Target: YjbR protein from Actinomycetota.

Target sequence: MVTEDDVRRLALALPEAVEKTMYGTPAFYVRGKWFARVREEGDVLVLPVGSEEEKAGLIAADPGAFFTTPHYDGSATVLVRFGAVDAEELGELLTDAWRLRAPGRLVAAFDTSPPPDRRLRGQGRRTRPGAGGAGDGERGDRRTA

Starting minibinder: SNAAEAEDEEENDKSIKEINQLIPQALKLGAATKEEINVLIGKYEKGISAKELVKMLKEKLAQ

Structure prediction before any mutation:
């Protein structure tokens, strides 16, 4: 089961993600924009998704894990019971939320490079420099699995 | 641009620090209830800026 420590670990693995406290609970930011926040009681994560349609699809597919309240009606913000999803799914949700907030150049670099490794940026530099192209059309959307 | 992104991050840091100071102050002074704070946080989580949240909290403190 995913814990708050797992949320922290997964969120902070994303490029330039930082943790701050917001209203007494952890919140995660990239370049000054929040992309996830742990709510009161510590079992719920608030995060943006790509559209209201995506939000509705998540809730319909797994209402035990995804929900909303009237406060969030009319928005692409969803609530997640993070103990009800596995770490792989949570990591994908956090990465997608991060993509919505991070600068486009940072997202492009992330999407065209090997899995991120923050400890030694220069180690194993064998990718082609100067490639500005994002991947064409392949989206590793794992929401249905 | 990188310079605009750096300035946005610094402004957000200032706003978050201010929010974390204003919320306990508003609660302690009775200028807002916990439920009213949760409504304001919900607006922020729906897309208003941290700076706008600061403004709303200051308005609560000003009555």

All structures, gains, losses and neutral effects described here are computed rather than measured.

Round 1 makes two binder swaps, I to E at position 19 and Y to E at position 44. Predicted affinity falls. I19 and Y44 originally cover target M22, and Y44 also meets target W34 and hydrogen-bonds to target Y29. The variant sits differently, with E19 bonding to target H71. Two charges probably suit the original hydrophobic patch poorly. The starting design remains the baseline.

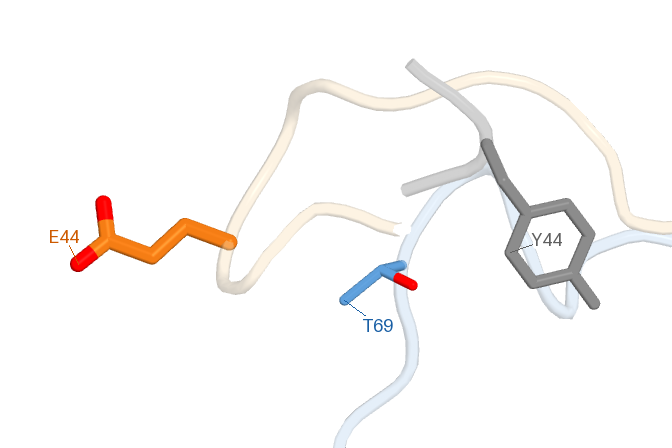
Y to E at position 44 near target T69, with the old binder laid onto the new pose (old side chain gray, new orange, target residues blue). Only one of the repeated predictions is pictured each time, with dashes for its possible hydrogen bonds; the text counts only contacts that most of the models share.

Round 2 swaps E to L at position 45, for a predicted loss. Leucine keeps the contact with target W34 and the backbone hydrogen bond to target T77, but gives up the salt bridge to target R37 and the hydrogen bond to target Y72. This site appears to prefer a carboxylate.

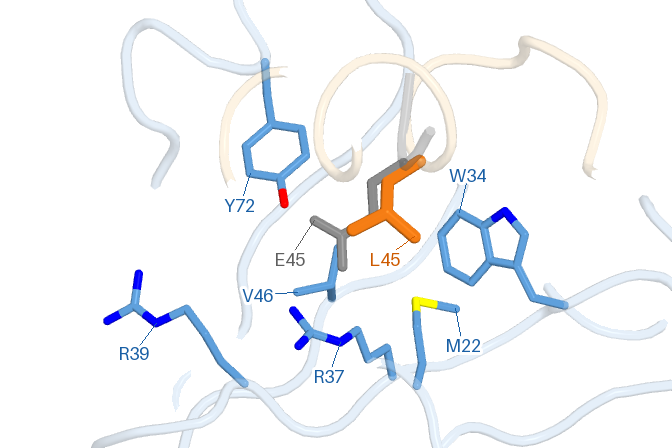
E to L at position 45, with target W34, R37, V46 and Y72.

Round 3 tries N to Y at position 20, and predicted binding is much weaker. N20 hydrogen-bonds to the target backbone at T21 and Y23, whereas the variant cannot be placed reliably. Tyrosine is probably too bulky to replace a small amide so close to the main chain.

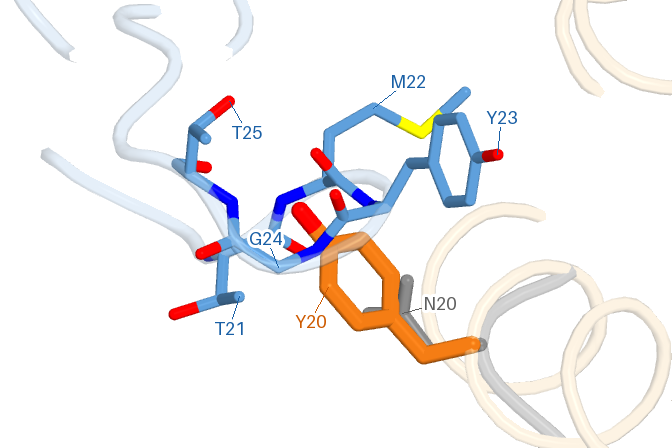
N to Y at position 20, with the variant laid onto the earlier pose beside target T21, M22 and Y23.

Round 4 pairs I to L at position 16 with K to M at position 46. Predicted affinity rises. Where I16 meets only target Y29, L16 also reaches K20 and M22. M46 adds target H71 to the lysine's contacts with Y72 and S75. Broader packing may outweigh the loss of binder N12's hydrogen bond, though neither swap is tested alone. Both enter the baseline.

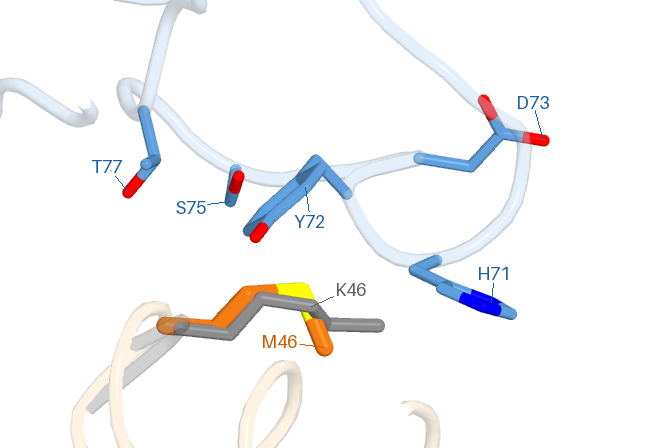
K to M at position 46, with target H71, Y72 and S75.

Round 5, G to A at position 42, gives a predicted gain. Glycine only grazes target Y72, while the new methyl group rests against both H71 and Y72. Alanine plausibly fills a small gap and may also steady the binder's second helix. The swap is kept.

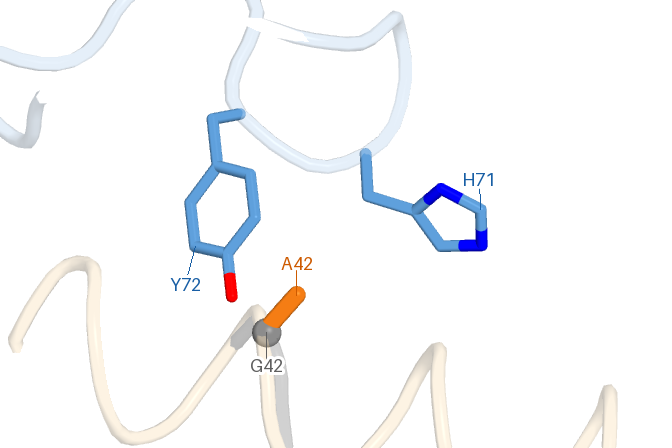
G to A at position 42, with target H71 and Y72.

Round 6 swaps E to Q at position 9, leaving predicted affinity about level. Glutamine still lies against target R31 and G32 but forms no salt bridge with R31, suggesting that this charge pair adds little. The baseline keeps E9.

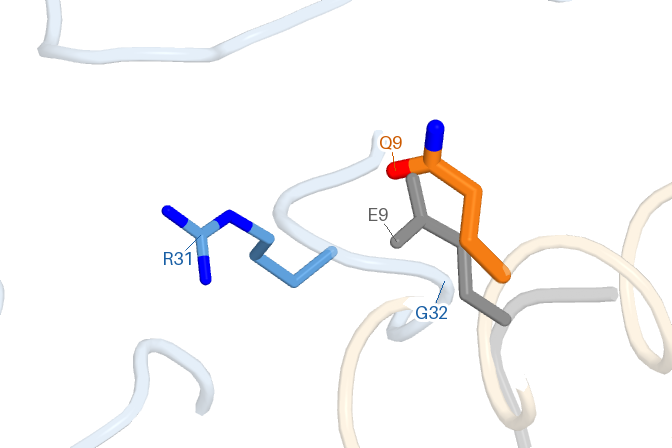
E to Q at position 9, with target R31 and G32.

Round 7 combines E to A at position 9 with K to R at position 14. The variant is expected to be a stronger binder. A9 loses the salt bridge and only brushes target R31 and G32, and neither residue at binder position 14 holds a lasting contact. The contacts do not explain the gain. Both swaps carry forward.

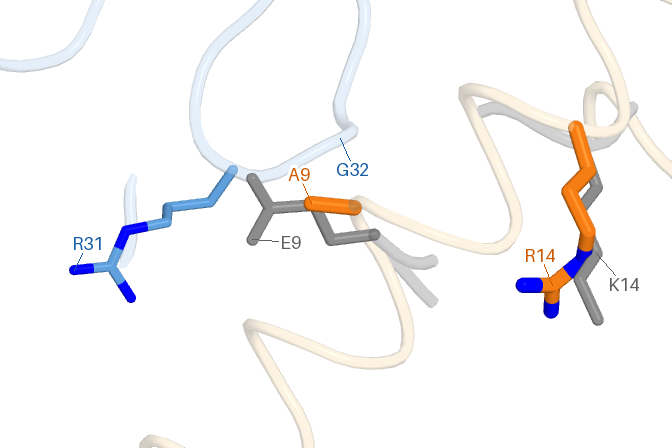
E to A at position 9 and K to R at position 14, with target R31 and G32.

Round 8 makes N to F at position 12 and L to K at position 16, for a large predicted loss. In the baseline, N12 meets target Y29 and G32, and L16 meets target K20, M22 and Y29. The variant has no dependable placement. Phenylalanine may crowd the surface, or the new lysine may repel target K20. Both swaps are dropped.

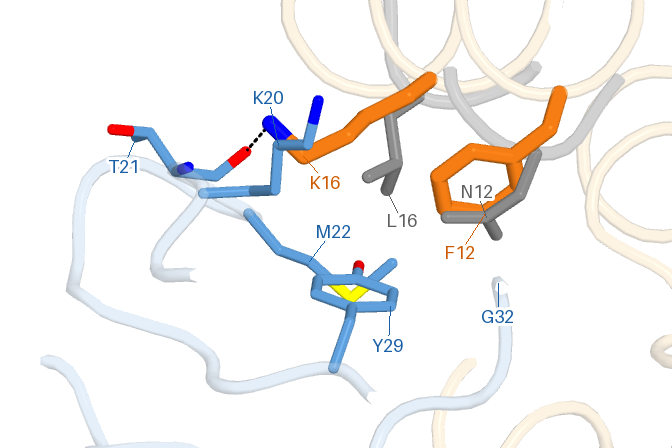
L to K at position 16 and N to F at position 12, with target K20, M22, Y29 and G32.

Round 9 tries I to W at position 37. Predicted binding is weaker. Both side chains lie against target Y23, so the larger ring finds no new partner. Elsewhere, binder L16 loses target M22 while binder I41 gains target R37, suggesting an unhelpful shift in packing.

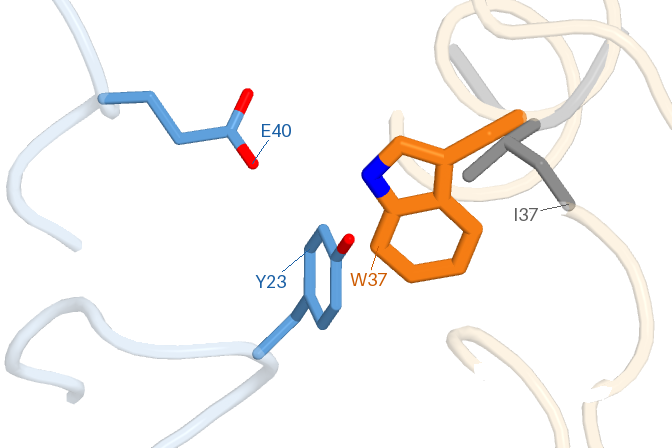
I to W at position 37, with target Y23 and E40.

Round 10 pairs A to Q at position 9 with I to L at position 19, and predicted affinity falls sharply. Q9 sits closer to target R31 and G32 and hydrogen-bonds to the G32 backbone. L19, like I19, scarcely reaches target M22. These contacts leave the loss unexplained, and the baseline stands.

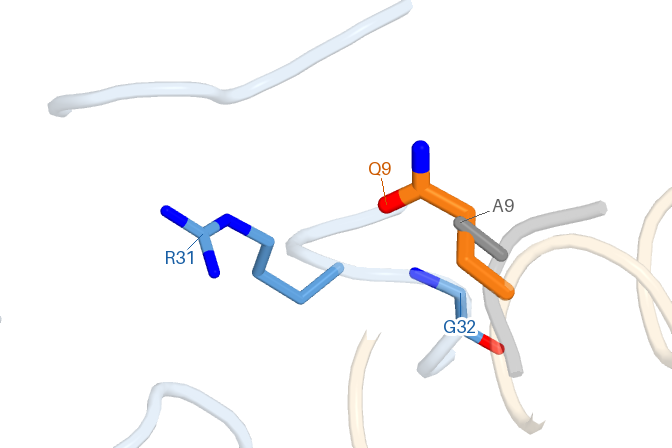
A to Q at position 9, with target R31 and G32.

Round 11 makes A to E at position 9 and E to D at position 45. Predicted binding is essentially unchanged. E9 returns to target R31 and G32, while D45 preserves the salt bridge to target R37 and the hydrogen bonds to target Y72 and T77. The shorter acid seems adequate, at least in this pairing. Neither swap is kept.

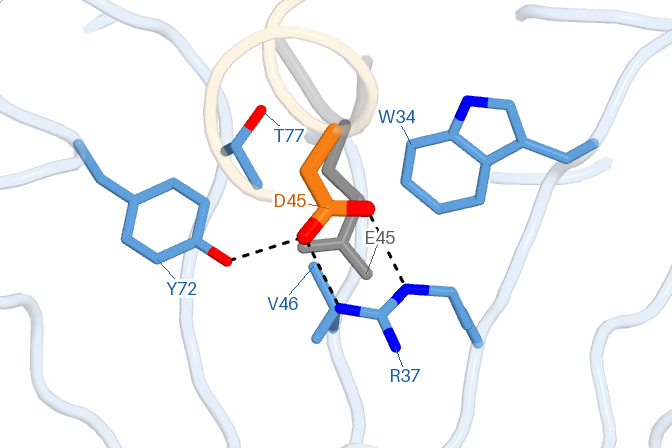
E to D at position 45, with target W34, R37, V46, Y72 and T77.

Round 12 combines E to D at position 5 with Y to R at position 44. The result is expected to be a much weaker binder. Baseline E5 forms salt bridges with target R31 and R105, and Y44 engages target M22, Y29 and W34. No reliable bound arrangement emerges for the variant. Losing the aromatic ring is a plausible cause, as in round 1, but neither round isolates it.

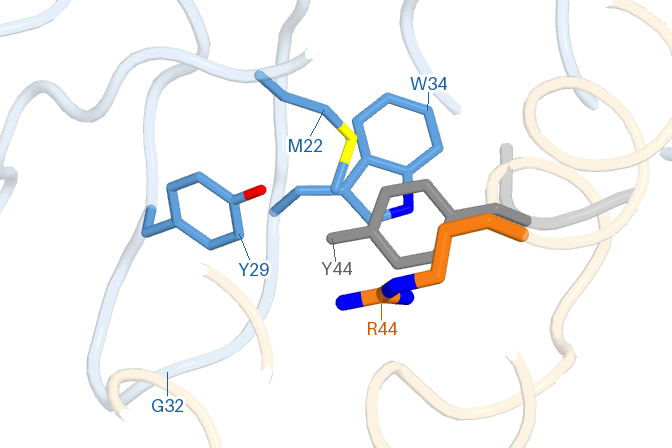
Y to R at position 44, with target M22, Y29 and W34.

Round 13, N to H at position 12, brings a large predicted loss. Histidine keeps the contacts with target Y29 and G32 and even adds a hydrogen bond to the G32 backbone. The contacts offer no explanation, and an extra bond evidently does not guarantee a predicted gain.

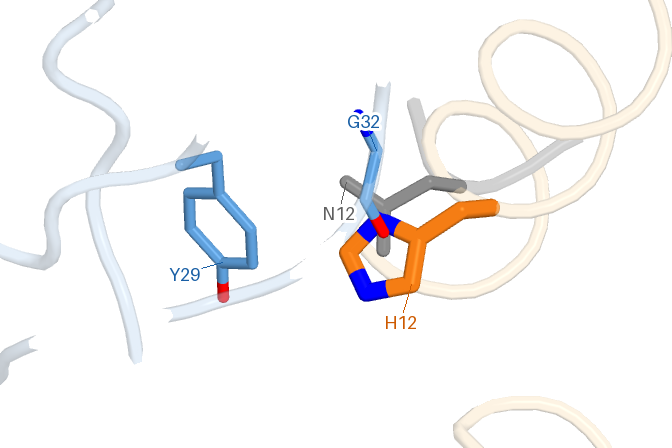
N to H at position 12, with target Y29 and G32.

Round 14 makes E to A at position 5 and M to K at position 46. Predicted affinity holds roughly steady. A5 forfeits the salt bridges to target R31 and R105. K46 keeps methionine's partners and adds a hydrogen bond to the backbone of target H71. The effects may each be small, or they may cancel. The baseline stays.

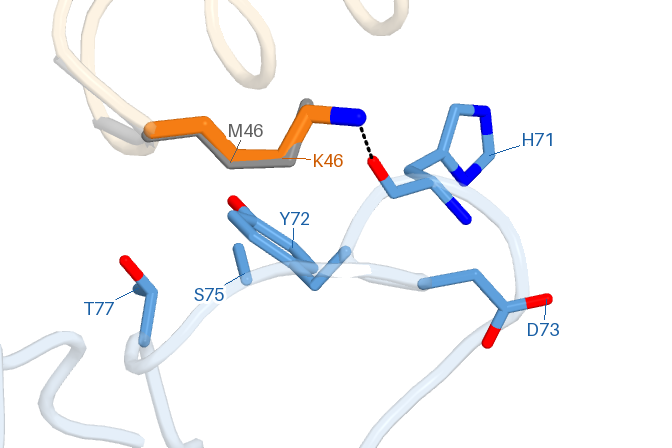
M to K at position 46, with target H71, Y72 and S75.

Round 15 pairs N to Y at position 20 with V to N at position 39. Predicted affinity falls steeply. Y20 trades asparagine's bonds to the target backbone for wider packing and a hydrogen bond to target Y29. N39 hydrogen-bonds to target H71, which valine simply touched. Binder E5 and D13 lose their salt bridges to target R31 and K20, respectively. Round 3 suggests that Y20 alone could account for the loss.

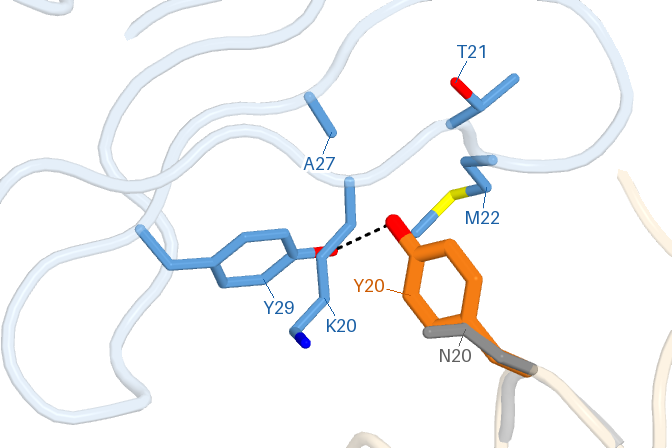
N to Y at position 20, with the old binder laid onto the new pose beside target K20, T21, M22 and Y29.

Round 16 swaps E to F at position 45 and L to I at position 53, for a predicted loss. F45 lies against target M22, W34, R37 and Y72 but lacks the acid's salt bridge and its hydrogen bond to Y72. Binder position 53 loses a faint contact with target M22. The result echoes round 2, although the two swaps are not separated. Neither is kept.

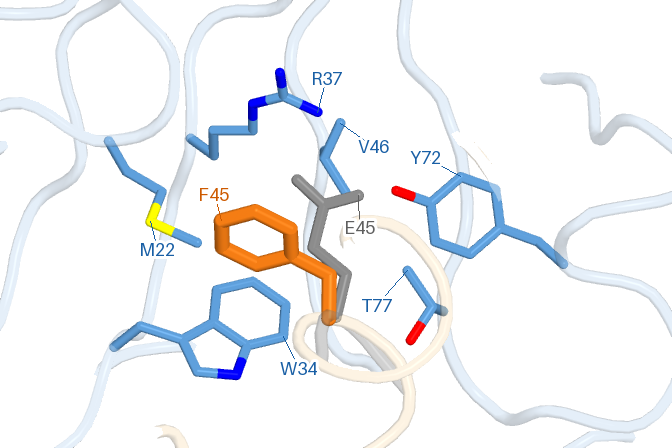
E to F at position 45, with target M22, W34, R37 and Y72.

The best design is the baseline from round 7, carrying A9, R14, L16, A42 and M46. Its interface is modelled with confidence, and it is expected to be a much stronger binder than the start.

Final sequence: SNAAEAEDAEENDRSLKEINQLIPQALKLGAATKEEINVLIAKYEMGISAKELVKMLKEKLAQ

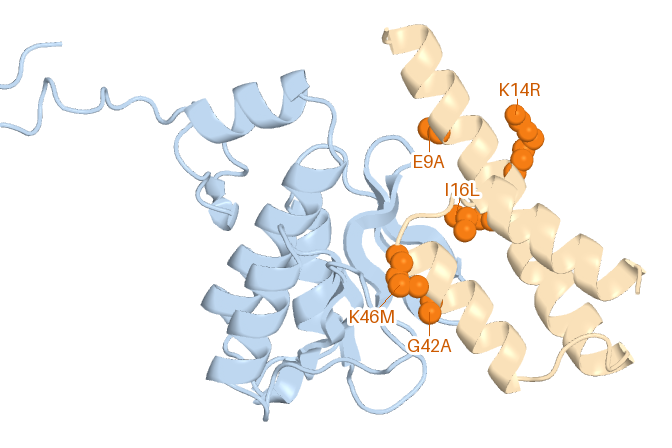
The final complex, with the target pale blue, the binder pale orange and side chains that differ from the start as orange spheres.

The predictions favor two binder helices that cover the target's M22, Y23, Y29 and W34 while keeping a few well-placed polar groups. On the first helix, they favor a small amide at position 20 to bond with the target backbone, and asparagine at 12. Leucine at 16 also fits, though its gain comes in a pair.

On the second helix, they favor isoleucine at 37 against target Y23, alanine at 42 against target H71 and Y72, and an acid at 45 facing target R37. Tyrosine at 44 appears worth keeping, on the evidence of paired swaps. Position 46 seems to accept a long side chain, either methionine or lysine, and the salt bridges from binder positions 5 and 9 look less essential.

The predictions disfavor rings at binder positions 12 and 20, tryptophan at 37 and hydrophobic replacements at 45. With less certainty, they also disfavor charges at 16, 19 and 44.